The surface this antibody covered on L-dopachrome isomerase from Thoracicalcarea was a patchwork of helices and loops. Leucines, glycines and a tryptophan formed one part of it, with a pair of asparagines and the basic residues near the end of the chain alongside. Every structure and outcome here came from computational prediction, and real binding may differ.

The target sequence: MPVLEIDTNVPQEKITPEVVQNLTKLLSEMLGLGLEWFPVVFRPNPLMMWGGTSEPCAVCRLTSVNNIDEEANRKHTEKLFNFMKEHLGIPGNRMYILYTSPSADDVGHKGVLISDLRKAK

The starting antibody Fv: VH: EVQLQQSGAELVKPGASVKLSCTASGFTDTDYAMHWVKQRPEQGLEWIGRIFLDIGITKYDPKFQGKATITADTSSNSAYLQLSSLTSEDTAVYYCSRLAQIEPDDYWGQGTLVTVSA VL: DIQMTQSPSSLSASLGGKVTITCKASQDIWDLLAWYQHKPGKGPRLLIHYAEYLGPGIPSRFSGSGSGRDYSFSISNLEPEDIATYYCLQLTFVPTFGGGTKLEIK

Backbone model:
């Protein structure tokens, strides 16, 4: 039920399997869920600009039914901003993270709603 | 049917090491975590750590850092718990488990008794 | 690291009665909390997952509730088979069991 989407002008070749694996590990630790529950999507976009320049930038979206509120987001922000700077060279003043928390009734998976998956069969 | 089958009981001397196994059968997926749990006589349950079977990523309770090493073999659908520098505090039943998170898919092995005795 | 404080540590109750056990987390765990029954010689049995949802084959006399840091588990209409030790487990962070509650039935 978590989804992390990253739009960035960082070239695809810098988004190595090692970077993706480290990000996946970080997200599992942040959200407390097994890896089977969340996709990570990178969208390299060379046309992306910030402040009229093509220097490294990103827009990130973290969507999750749980683990999204003001207190949690402060912790997520610290960890994700550090990761993006350290591994992809994206400075904090050229990145946004947008947080969204749909209800379990707003997310479908395995042909049913997340709220249905919580019930015993 | 899904099963987690654990290796047999172990009688070991202090200072030695032991390696316990847990083999999964009947699962249709392989991208889950295998957890290890310690149960001491007259004491509670303690989470030791986990490994994601497909990619080998581990996580441990800080209390077991340096004591426990968790590995996996995807070709045999098996996870392993190695315990080093054994003491009497390591005498326990050790369980492997796939723990429920969002879905109520909870599975436990039968447990392996480890006895540390001179 | 997160601490899970389970209360009480032991409990004695009558057949047909009701008991309630609590767990308090040292921080918000976003409802990723399970309740287990453990009997000697058997593996732990999932009763409640995700704070409030019954495990497979678990009768409705077992219930769970709570959010944030504070969680409760109840057994109504107690039966002899309910003699066991009960544990909460949080899964949001480094998984952590509560200290356990030993239930005896008079």

H: and L: mark the binder's heavy and light chains, each numbered sequentially, and unprefixed residues belong to the target. Each variant was compared with the working design, the best one up to that point.

## Variant 1

We began with H:M34L and H:F52Y, which together underperformed in silico. H:Met34, in CDR-H1, had made no consistent target contact, while H:Phe52, in CDR-H2, had rested on Gly34 and Leu35. The variant could not be placed reliably, so neither change could be singled out, and we kept the starting design.

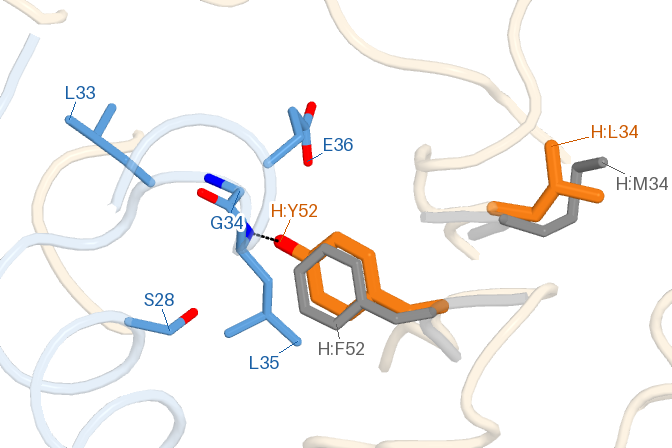
H:F52Y and H:M34L near target Gly34 and Leu35, with old side chains gray, new ones orange and target residues blue. Here and below, any dashes link polar atoms that lie close in one sampled model; the text follows the consensus of the predictions, so the two can differ.

## Variant 2

H:E103M with L:Y50Q was predicted to bind worse and was set aside. In CDR-H3, H:Glu103 had formed salt bridges with Lys110 and Lys121. In CDR-L2, L:Tyr50 had hydrogen-bonded to Asn66 and Arg118. No trustworthy complex emerged, but methionine has no charge and glutamine no ring to lay against arginine, so either loss could have mattered.

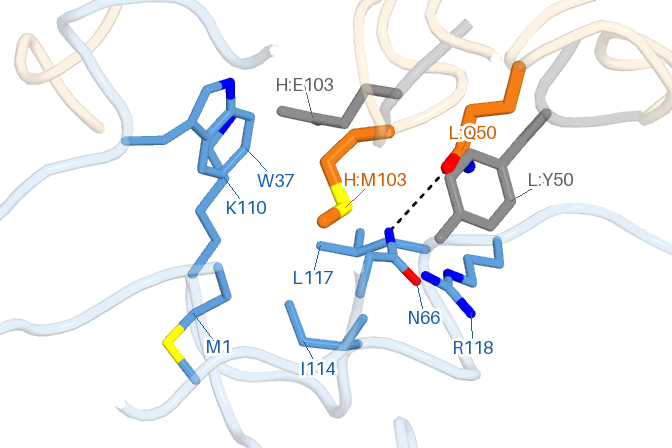
H:E103M and L:Y50Q, with target Asn66, Lys110 and Arg118.

## Variant 3

Pairing L:D28F with L:Y50Q gave weaker predicted binding, and the working design stayed. L:Asp28, in CDR-L1, had sat close to the like-charged Asp69, so removing its charge might have helped, yet the binder's position became uncertain. L:Y50Q had now appeared in two setbacks, which cast suspicion on it without isolating it.

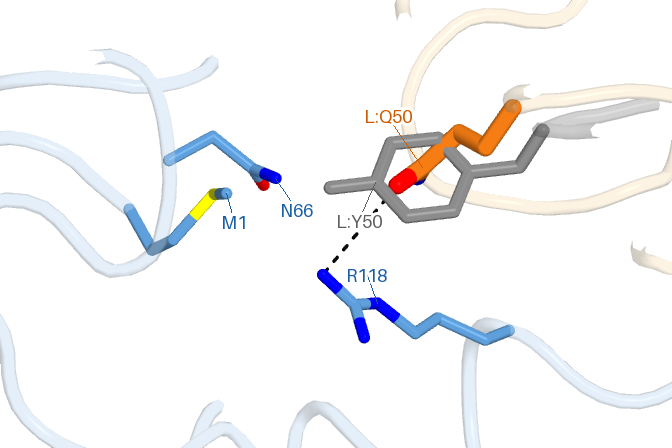
L:Y50Q beside target Met1, Asn66 and Arg118.

## Variant 4

H:D31Y and H:I102F underperformed in silico and were dropped. H:Asp31, in CDR-H1, had lain against Glu36, and H:Ile102, in CDR-H3, had nestled among Met1, Leu33 and Trp37. Phenylalanine may have been too bulky for that hydrophobic spot, though without a dependable model this remained a guess.

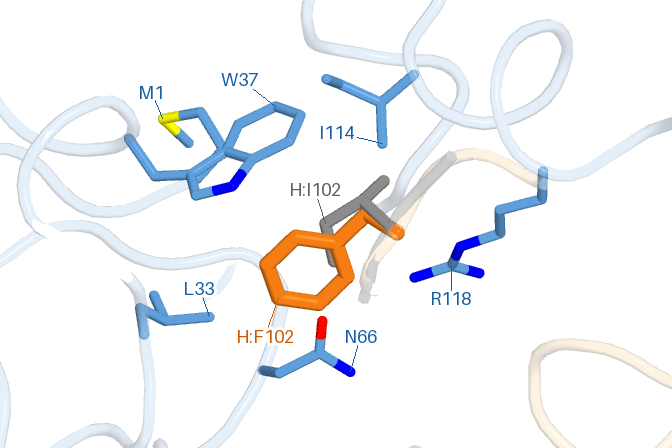
H:I102F among target Met1, Leu33 and Trp37.

## Variant 5

H:Y32R with L:F93P outperformed the starting design in silico and became the working design. In CDR-L3, L:Phe93 had made no lasting contact, whereas proline settled against Met30, Leu31 and Gly32. A compact ring plausibly suited this spot, where glycine lets a partner approach the backbone. In CDR-H1, H:Arg32 only grazed Glu36, as tyrosine had, though it offered a complementary charge. Elsewhere, H:Phe52 reached Leu33, while H:Gln101 lost its hydrogen bond to Gly32. The proline's contacts were suggestive, but credit belonged to the pair.

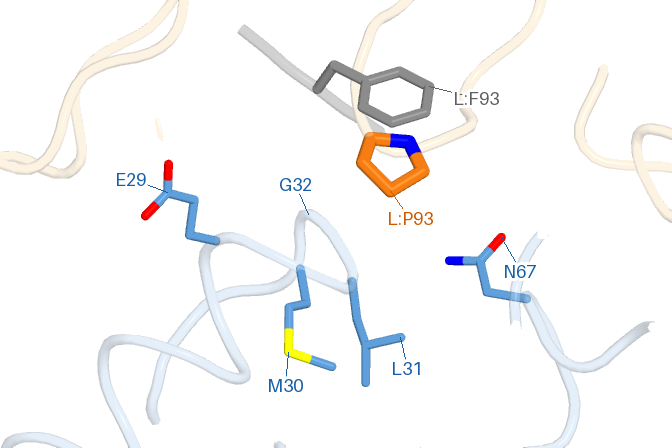
L:F93P beside target Met30, Leu31 and Gly32.

## Variant 6

Predicted binding held about level with L:Y53H and L:P93I, so neither was adopted. In CDR-L2, histidine kept L:Tyr53's contact with Arg118 but not with Lys119. The binder shifted, and L:Ile93 met Ser28, Glu29, Gly32 and Leu33. H:Asp31 and H:Arg32 gained contact with Glu36 as H:Ile55 left Lys25, so gains and losses may have cancelled.

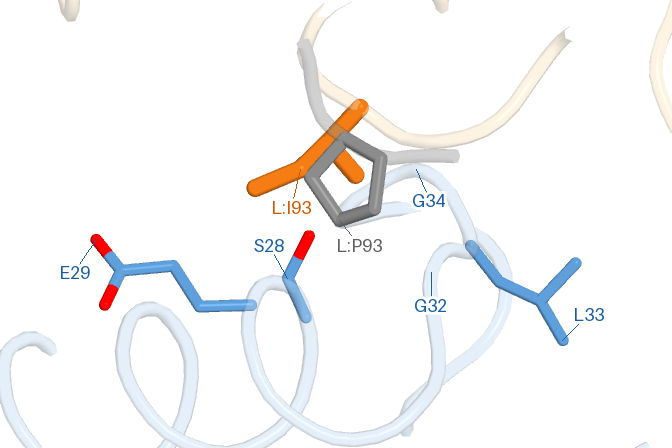
L:P93I near target Ser28, Glu29, Gly32 and Leu33, with the old binder laid onto the new pose.

## Variant 7

With H:F52L and L:Y53I, the binder was predicted to bind far worse, and we kept the working design. Two aromatic rings went at once, one from Leu33 and the other from Arg118 and Lys119. Their branched replacements were still hydrophobic, but no convincing arrangement was found, leaving the size of the drop unexplained.

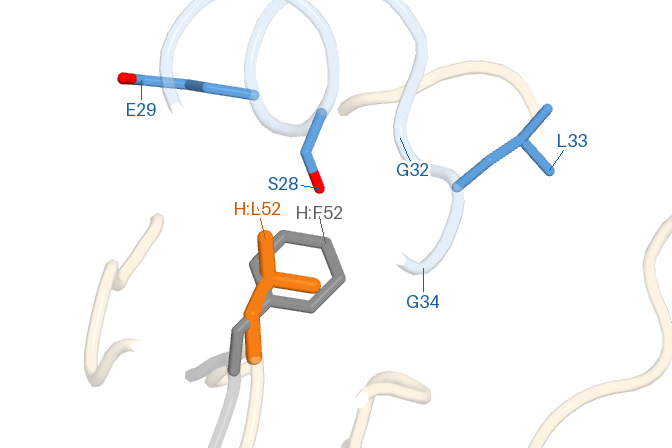
H:F52L near target Gly32, Leu33 and Gly34.

## Variant 8

H:R50V plus L:G55F underperformed in silico and went no further. H:Arg50, in CDR-H2, had only brushed Ser28, Glu29 and Gly32, and L:Gly55, in CDR-L2, had just reached Ala120. Such faint contacts explained little, and the variant's placement was unreliable. Perhaps a large ring did not fit where glycine had been.

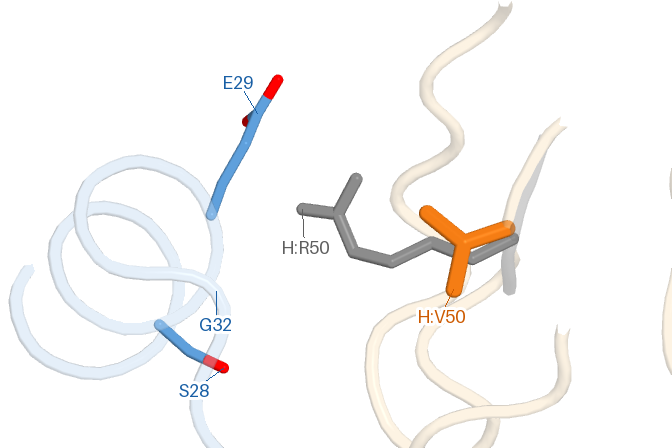
H:R50V near target Ser28, Glu29 and Gly32, with the variant laid onto the earlier design's pose.

## Variant 9

L:W30P and L:T92N made little difference in silico and were not kept. In CDR-L1, L:Trp30 had touched and hydrogen-bonded to Asp69, and proline did neither. In CDR-L3, L:Asn92 skimmed Asn67, where threonine had made no regular contact. The close approach of L:Asp28 to Asp69 also vanished, and relief of that repulsion may have offset the lost bond.

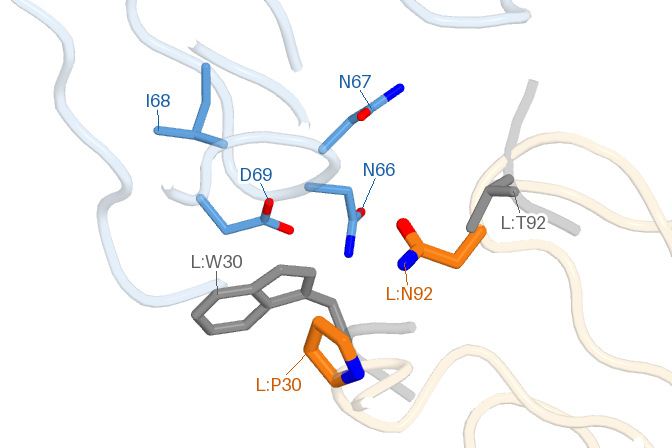
L:W30P and L:T92N near target Asn67 and Asp69.

## Variant 10

The combination of H:I102S and L:D28Y was predicted to bind worse and was discarded. H:Ile102 had been tucked against Leu33, Trp37 and Leu117, surroundings that small, polar serine would be expected to fill poorly. However, this was also the second setback involving an aromatic replacement for L:Asp28 near Asp69, and the uncertain model could not separate the two.

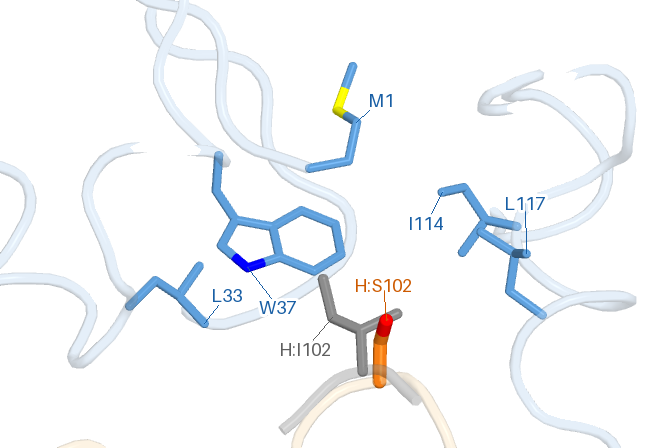
H:I102S among target Leu33, Trp37 and Leu117.

## Variant 11

Two CDR-H2 changes, H:F52V and H:I55L, roughly matched the working design in silico and did not replace it. The binder moved, and H:Val52 touched Leu35 where phenylalanine had touched Leu33. H:Ile55 had leaned on Lys25 and Leu35, while leucine only grazed Gln21 and Leu35. H:Gln101 regained its bond to Gly32, and L:Trp30 lost its bond to Asp69. Apparently H:52 could manage without a ring.

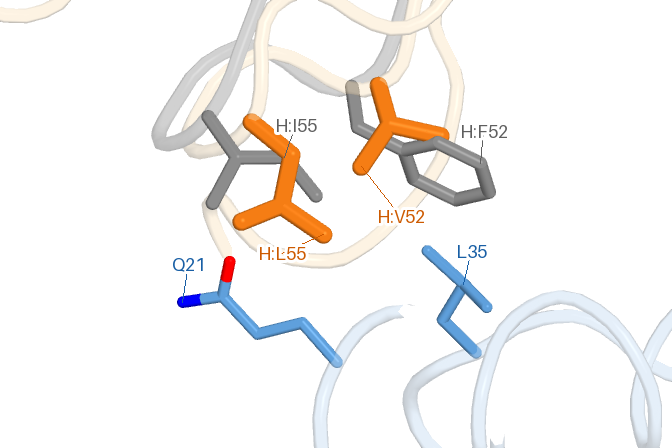
H:F52V and H:I55L near target Gln21 and Leu35, with the old binder laid onto the new pose.

## Variant 12

Predicted binding fell sharply with H:P104V and L:Y53K, and both were dropped. H:Pro104, in CDR-H3, had lain along Arg118, Lys119 and Ala120, and L:Tyr53 shared the first two. The variant found no well-defined position. Valine may have loosened the loop, and lysine may have been repelled by this basic stretch.

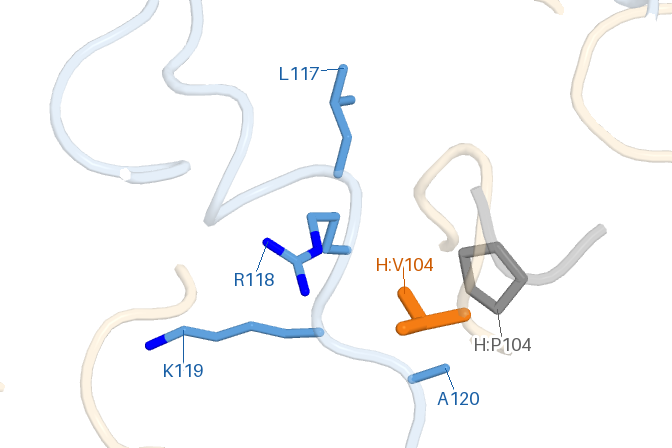
H:P104V beside target Arg118, Lys119 and Ala120.

## Variant 13

H:R50S with L:Y53G came out about even in silico, leaving the working design in place. Serine gave up H:Arg50's faint contacts, and glycine gave up Arg118 and Lys119. The binder shifted, H:Arg32 met Glu36, and H:Gln101 bonded to Gly32, perhaps compensating. Loss of the L:Tyr53 ring alone therefore seemed unable to explain the large drops in variants 7 and 12.

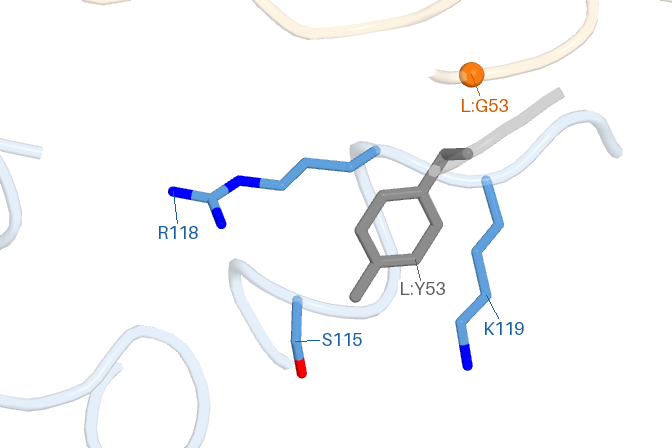
L:Y53G near target Ser115, Arg118 and Lys119.

## Variant 14

H:F52Y together with L:P93Y was predicted to bind better, and both were carried forward. Phenylalanine had touched Leu33, whereas H:Tyr52 lay on Gly34 and Leu35 and hydrogen-bonded to the Leu35 backbone, something phenylalanine's side chain cannot do. L:Tyr93 traded proline's close fit for glancing contacts with Glu29, Met30, Gly32 and Asn67. Elsewhere, L:Trp30 bonded to Asn67, and H:Ile55 lost Lys25 and Leu35. The new backbone bond was a plausible contributor, and the setback in variant 1 may have reflected H:M34L or the different background.

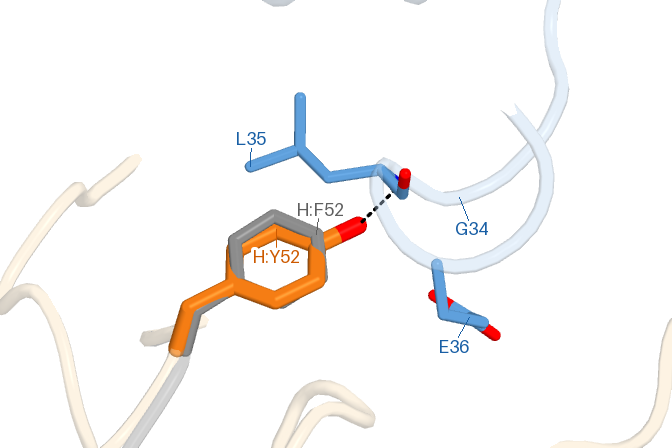
H:F52Y beside target Gly34, Leu35 and Glu36, with the old binder laid onto the new pose.

## Variant 15

In CDR-L3, L:L91V and L:Y93P outperformed the working design in silico and were kept. The restored proline pressed against Gly32 and Leu33, which tyrosine had at most skimmed. L:Val91 lightly touched Gly32, where leucine had made no consistent contact. L:Leu32 and L:Thr92 also closed onto Gly32, while L:Trp30 left Asn66 and Asp69. Together, the smaller side chains may have let the light chain sit closer to the target's loop.

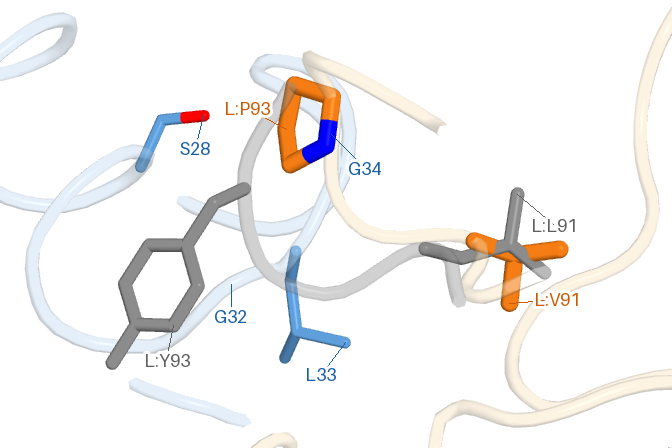
L:Y93P and L:L91V near target Gly32 and Leu33, with the old binder laid onto the new pose.

## What the predictions favored

Variant 15 was the best design overall. It carried H:Y32R, H:F52Y, L:L91V and L:F93P, had a confidently modelled interface, and was predicted to bind far better than the start.

Its sequence: VH: EVQLQQSGAELVKPGASVKLSCTASGFTDTDRAMHWVKQRPEQGLEWIGRIYLDIGITKYDPKFQGKATITADTSSNSAYLQLSSLTSEDTAVYYCSRLAQIEPDDYWGQGTLVTVSA VL: DIQMTQSPSSLSASLGGKVTITCKASQDIWDLLAWYQHKPGKGPRLLIHYAEYLGPGIPSRFSGSGSGRDYSFSISNLEPEDIATYYCLQVTPVPTFGGGTKLEIK

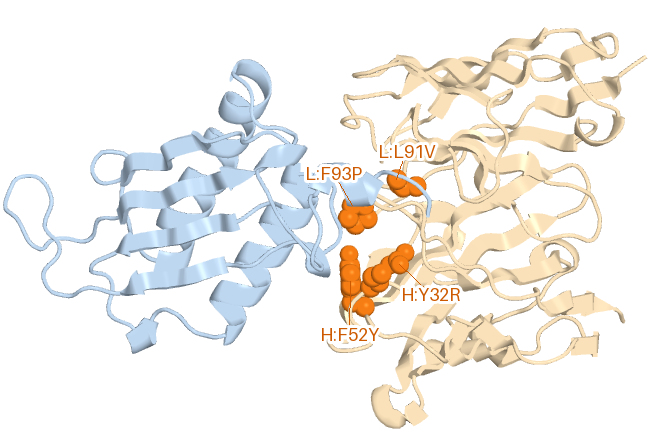
The whole final complex, with the target pale blue, the binder pale orange and side chains that differ from the start as orange spheres.

So what did this target want? Along Gly32 to Leu35, the predictions favored close packing and backbone hydrogen bonds, with compact proline and valine at L:93 and L:91, and bonds from H:Gln101 and H:Tyr52. They favored keeping a branched hydrophobic residue at H:102 against Leu33 and Trp37, and accommodated H:Arg32 beside Glu36. On the basic side, the favored design retained an acid at H:103 for Lys110, proline at H:104, and L:His49 and L:Tyr50 against Arg118.

The changes to avoid were those seen only in predicted setbacks, notably glutamine at L:50, aromatics at L:28, serine or phenylalanine at H:102, methionine at H:103, valine at H:104, and lysine or isoleucine at L:53. Because every change came with a partner, these were cautions about combinations, and no single residue's effect was established.